Client: How does a binder grip an exposed strand edge and a neighbouring helix, where aromatic rings lie among charged side chains? That is the site on UPF0102 protein ES1_20400, from Eubacteriales.

Target: MQANNERAVKGKLGEDFTADYLVKNGYDIITRNYRKPCGEIDIVASKGDILVFVEVKTRRYRSLVSGVEAVGYKKKGRIIATADCFLAEYGEEKQIRYDIAEVTVSTGDAVRVIDFRYFKDAFDTTGYETQF

Starting minibinder: ERILRFELGDYKEAPFSDGSKLILSVERPGELFVIVEAEKETRIRRVPAIISFDDLARTAKELNPGMSEEEIRRVIELAIGQ

This is the structural model for those sequences.
Amino acid sequence: MQANNERAVKGKLGEDFTADYLVKNGYDIITRNYRKPCGEIDIVASKGDILVFVEVKTRRYRSLVSGVEAVGYKKKGRIIATADCFLAEYGEEKQIRYDIAEVTVSTGDAVRVIDFRYFKDAFDTTGYETQF
Amino acid sequence: ERILRFELGDYKEAPFSDGSKLILSVERPGELFVIVEAEKETRIRRVPAIISFDDLARTAKELNPGMSEEEIRRVIELAIGQ
Repeated sequence: MQANNERAVKGKLGEDFTADYLVKNGYDIITRNYRKPCGEIDIVASKGDILVFVEVKTRRYRSLVSGVEAVGYKKKGRIIATADCFLAEYGEEKQIRYDIAEVTVSTGDAVRVIDFRYFKDAFDTTGYETQF
Repeated sequence: ERILRFELGDYKEAPFSDGSKLILSVERPGELFVIVEAEKETRIRRVPAIISFDDLARTAKELNPGMSEEEIRRVIELAIGQ
């Protein structure tokens, strides 16, 4: 129970920071935690003629060498498939972009965001033909 | 050692030679956001709002590692001179 609650709080903190970042940069948040049987999308946002699907990766601080955890092929496929479901419901034509936010949080009881990296257009649908 | 003091509401920015930007922003008391904003990537580090010039330069270099130390310091000077 305690471990699951801590992961939920950490995940929410990273997602909230990312959503705030997007709003401050002129995006409208359309929905969060969009779930389908095929997968989930953490944040769906729009700005002008661009619709953005954002994957938020939240991790604890690890001193010195902390490699960026890549979003793997299967995870990208699930994000793309879930985005297709969203697009079918959304009904507007917009340019599509897939972004990744990397959020680093402190350890201990007072968890806070200490480092943040945001990657625009981090991947596309190349190699996922069956998902279209 | 040159000490810088940033206050709540401060917002300063200056461009690097490659067109990316250094942004220094205080949105909460005592916390300075050091931001390097490039075309496809933005990096943000939270540091104390009272900070030495050398520590700020080291932070900015970590956020923009391809930029020379001289350019990092020049851009910080441009930003804080506003």

Consultant: Every structure and outcome here is computed, not measured. The binder lays its fifth strand along the target's, pairing through backbone hydrogen bonds. Each mutant is compared with the parent, the best design so far.

Client: Say we engineer E27L into the binder. Gain, loss, or no real change in binding?

Consultant: A predicted loss. The binder's loop residue Glu27 forms a salt bridge with target Lys24. Leucine only grazes that lysine, so the missing charge probably explains it.

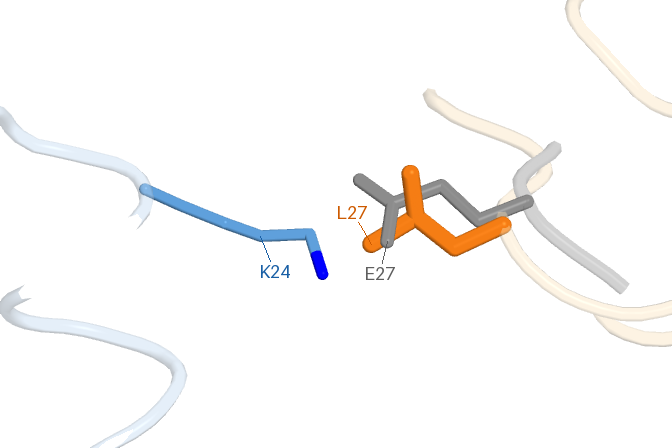
E27L, with the old side chain gray, the new one orange and target Lys24 blue. These views use one predicted model apiece and draw its polar contacts as dashes; the text follows the consensus of the predictions, so the two can differ.

Client: R43N would impair recognition of the target. True?

Consultant: True, severely, in the prediction. Arg43, on the pairing strand, rests against target Arg117 despite their like charges. With asparagine, no reliable binding arrangement emerges, perhaps because the short polar side chain cannot supply that packing.

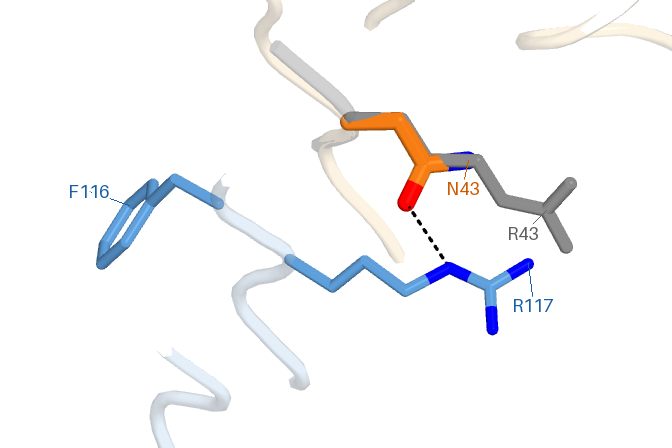
R43N beside target Phe116 and Arg117.

Client: How would you characterise the impact of T42L on the bound state?

Consultant: It is predicted to be greatly destabilised. Thr42, on the same strand, both touches and hydrogen-bonds to target Tyr21. The mutant has no convincing placement; leucine's extra bulk and missing hydroxyl could each contribute.

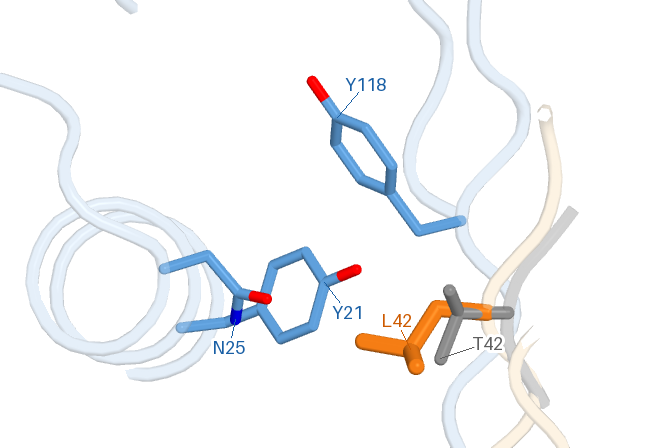
T42L overlaid on the parent's pose, with target Tyr21, Asn25 and Tyr118.

Client: And T42Q: gain, loss, or no real change?

Consultant: A large predicted loss. Glutamine can hydrogen-bond, yet the complex again becomes uncertain. Polarity alone seems insufficient, and threonine's compact shape may matter beside target Tyr21.

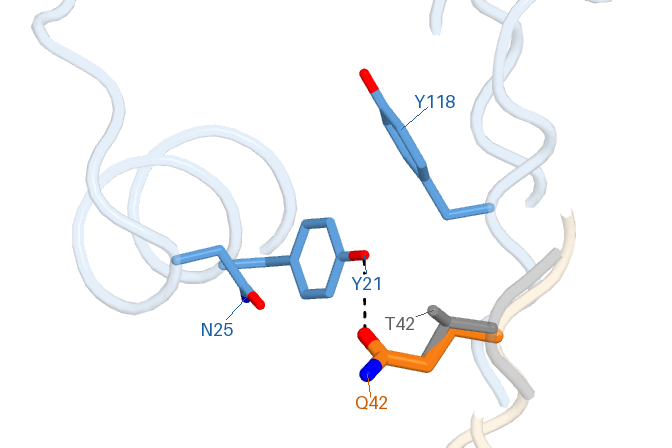
T42Q near target Tyr21, Asn25 and Tyr118.

Client: E37P would impair recognition. True?

Consultant: True, modelled recognition suffers badly. Glu37, on the binder's fourth strand, only brushes target Asn25, but the mutant has no dependable docking. Proline lacks a backbone NH and may distort the binder's own sheet.

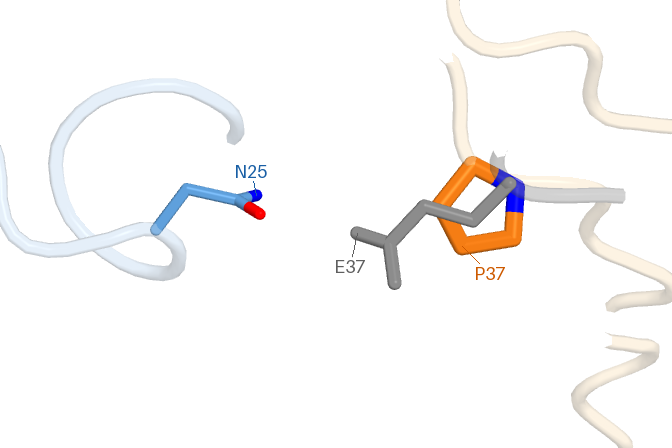
E37P overlaid on the parent's pose, with target Asn25.

Client: What does E27D do to the bound state?

Consultant: It stabilises the modelled complex, and this mutant becomes the parent. Aspartate keeps the bridge to target Lys24. Elsewhere, binder Glu31 gains a bridge to target Arg112, and binder Phe33 meets target Phe17. The shorter acid may let the surfaces settle closer.

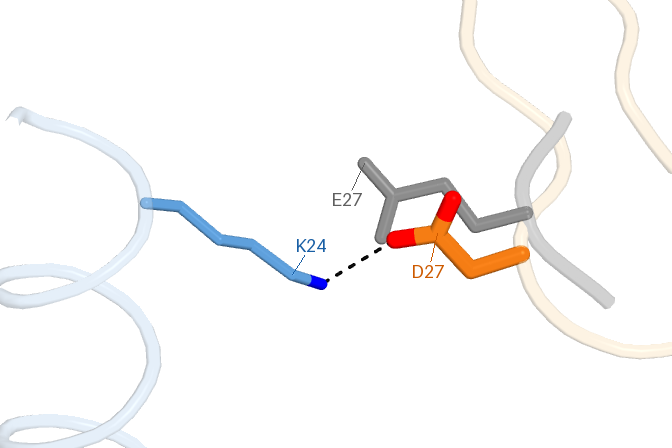
E27D beside target Lys24.

Client: Say we add L8K. Gain, loss, or no real change?

Consultant: A predicted gain, so it is carried forward. Neither residue at this loop position holds a steady contact with the target, leaving the benefit unexplained.

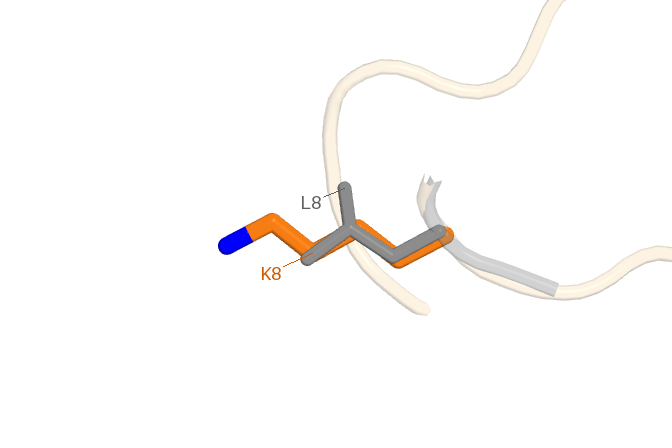
L8K, with no target residue close enough to draw.

Client: Is it true that E41N would impair recognition?

Consultant: Yes, the predicted damage is large. Glu41, on the pairing strand, bridges to target Arg117 and lies against target Phe119. Asparagine keeps only the ring contact. Removing an acid may leave the nearby positive charges poorly balanced.

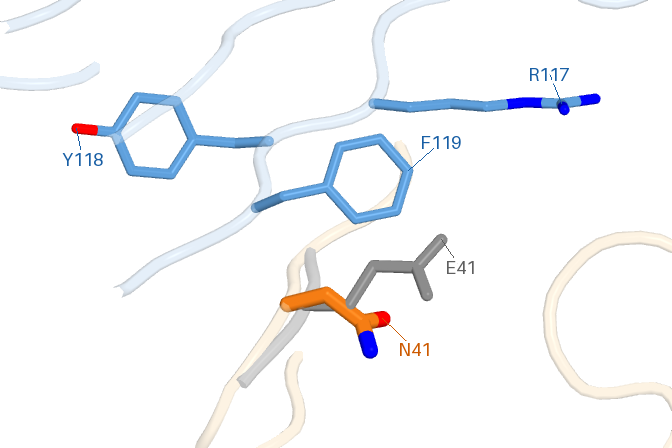
E41N with target Arg117, Tyr118 and Phe119.

Client: How does R45L affect the bound state?

Consultant: The computed complex is destabilised. Leucine on the pairing strand still touches target Asp115 but cannot replace arginine's salt bridge to it, and binder Ile44 loses contact with target Tyr21. That carboxylate apparently prefers a positive partner.

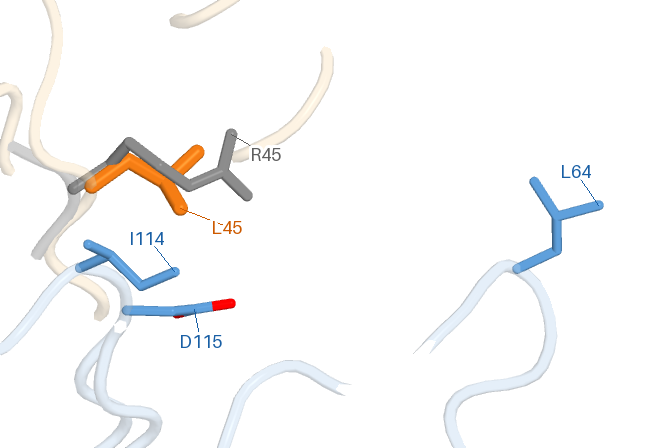
R45L with target Leu64, Ile114 and Asp115.

Client: Suppose we introduce R46V. Gain, loss, or neither?

Consultant: A predicted gain, and the swap joins the parent. Arg46, on the pairing strand, touches the target's Ile114 and positive Arg112, and hydrogen-bonds to the backbone of its Val113. Valine keeps just the packing and backbone bond with target Ile114. Less repulsion and valine's preference for strands plausibly outweigh the lost contacts.

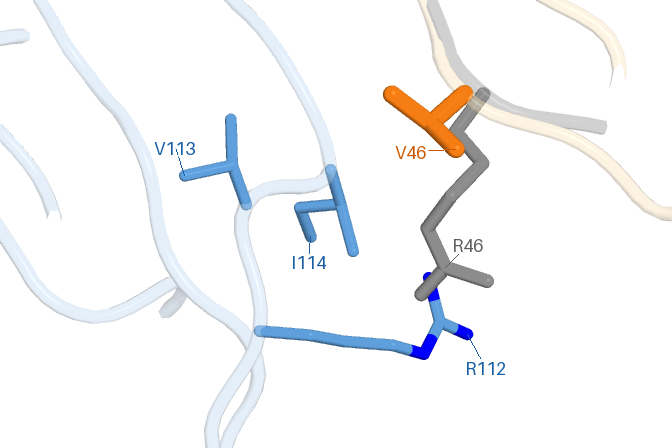
R46V with target Arg112, Val113 and Ile114.

Client: D54E would impair recognition. True?

Consultant: Not true; predicted recognition stays about level, and the parent stands. Neither acid, in the binder's first helix, steadily engages the target. A bridge appears between binder Arg43 and target Asp115, without evident benefit.

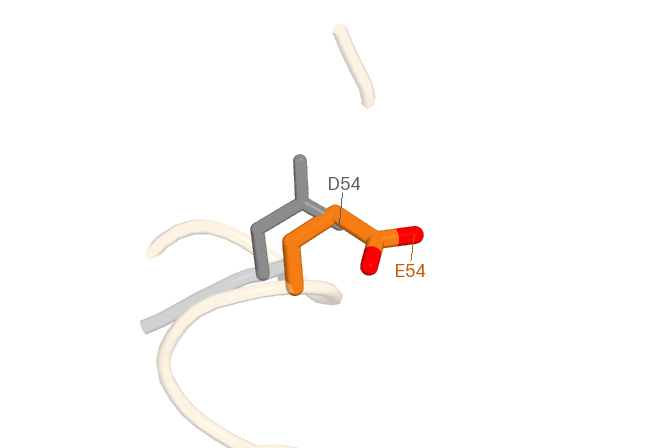
D54E, with no target residue near enough to show.

Client: How would you characterise the impact of K40G?

Consultant: The bound state is predicted to be destabilised. Glycine keeps this loop's backbone bond to target Lys120 but loses lysine's bridge to target Asp121. Target Arg117 also loses its bridge with binder Glu41 and has binder Arg45 close by. Added loop flexibility may contribute.

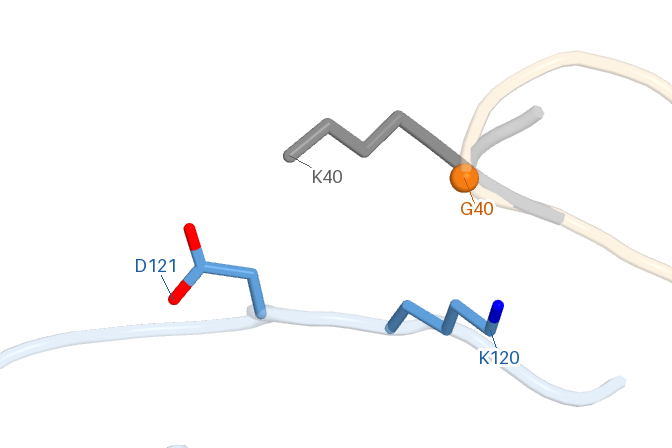
K40G beside target Lys120 and Asp121.

Client: With G81S, is there a gain, a loss, or no real change?

Consultant: No real change is predicted, so the swap is left behind. This position in the second helix makes no lasting target contact either way.

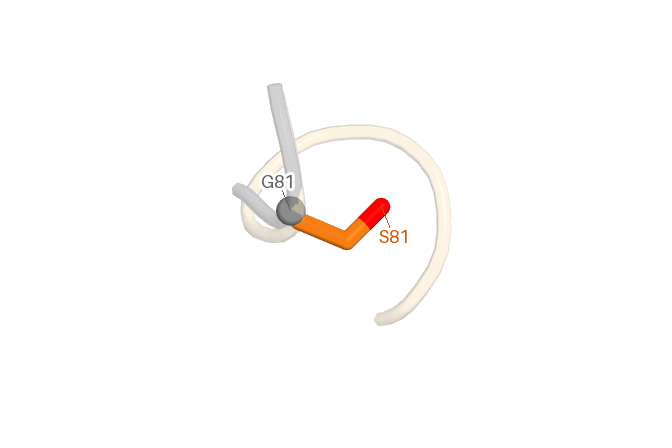
G81S, with no target residue within drawing range.

Client: T42Y would impair recognition. True?

Consultant: True, and heavily, by prediction. Tyrosine keeps the backbone bond to target Tyr118 and lies against target Tyr21 and Phe116, but the hydrogen bond to Tyr21 goes, as does binder Glu41's bridge. As with leucine and glutamine, a larger side chain seems unable to reproduce threonine's fit.

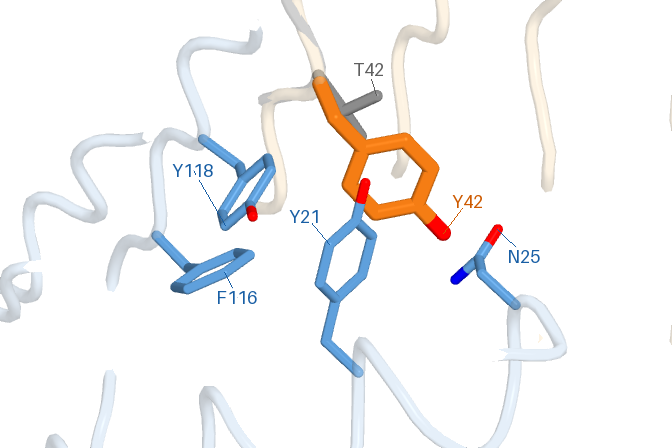
T42Y among target Tyr21, Asn25, Phe116 and Tyr118.

Client: What is the impact of K40N on the bound state?

Consultant: It is essentially unaltered in the prediction, and the parent stays. Like glycine, asparagine keeps the backbone bond to target Lys120 while the bridges to target Asp121 and Arg117 vanish. Those bridges therefore look dispensable here, which points towards flexibility as glycine's problem.

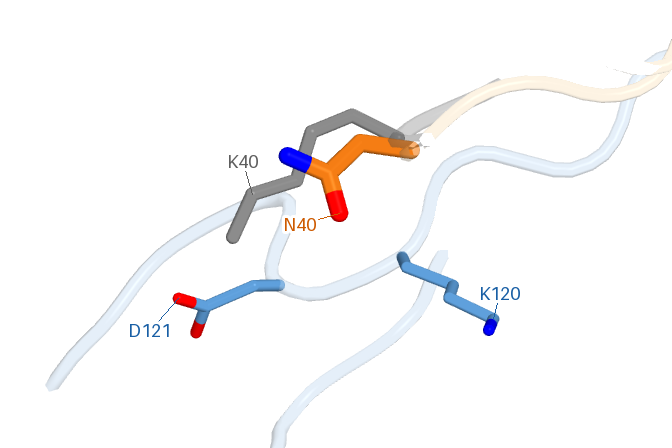
K40N beside target Lys120 and Asp121.

Client: Say we engineer in F33V. Gain, loss, or no real change?

Consultant: A predicted loss. Phe33 reaches from the fourth strand to target Phe17, whereas valine makes no steady contact, probably being too short. Binder Arg28 also comes near the like-charged target Arg112, and binder Glu41's bridge disappears.

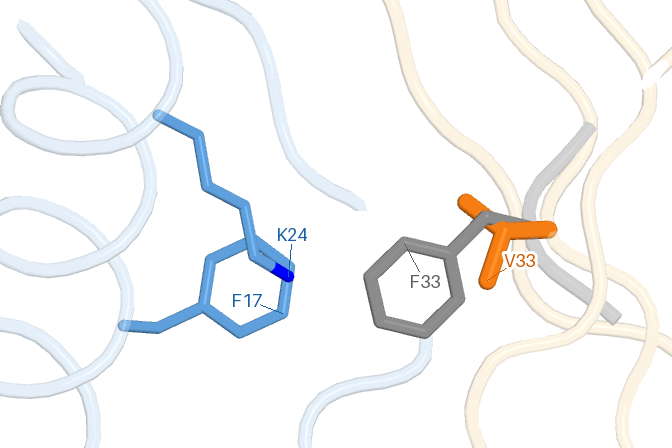
F33V with target Phe17 and Lys24.

Client: R43M would impair recognition. True?

Consultant: Not true; modelled recognition holds roughly steady, and the swap is not kept. Methionine preserves the packing against target Arg117 and adds target Phe119. Given asparagine's result, length seems to matter more than charge. One repulsion goes, but binder Arg45 now sits near Arg117 and binder Glu41 loses its bridge.

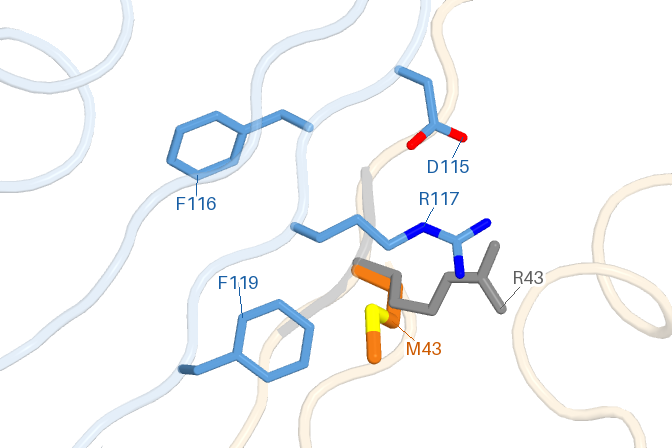
R43M with target Asp115, Phe116, Arg117 and Phe119.

Client: Which design comes out best?

Consultant: The one carrying L8K, E27D and R46V. It is predicted to bind far better than the start, with a confidently modelled interface.

Final sequence: ERILRFEKGDYKEAPFSDGSKLILSVDRPGELFVIVEAEKETRIRVVPAIISFDDLARTAKELNPGMSEEEIRRVIELAIGQ

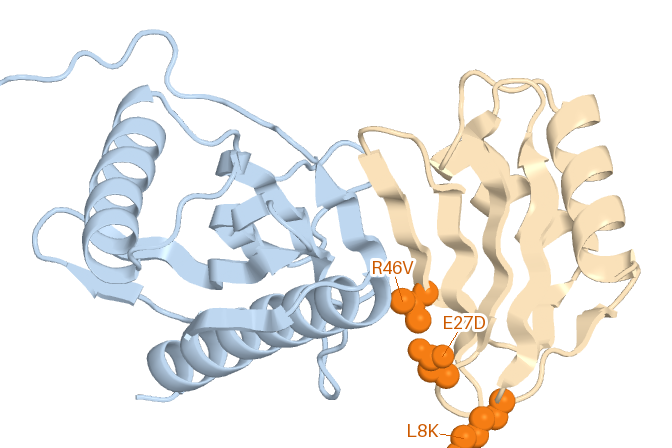
The final complex, with the target pale blue, the binder pale orange and the side chains changed by L8K, E27D and R46V as orange spheres.

Client: So what does this target want from a binder?

Consultant: The predictions favor backbone pairing from binder positions 40 to 46 along target Lys120, Tyr118, Phe116 and Ile114. On that stretch, they favor binder Thr42 against target Tyr21, Ile44 against target Tyr21 and Phe116, a long side chain at 43, Arg45 facing target Asp115, and Val46 on target Ile114. Binder Glu41 is preferred to asparagine, although its bridge can lapse without an evident cost.

Beside the strand, they favor a short acid at 27 for target Lys24 and an aromatic ring at 33 for target Phe17; binder Lys8 helps for reasons unknown. They disfavor proline at 37, glycine at 40, larger replacements for Thr42, and leucine in place of the charged partners at 27 and 45.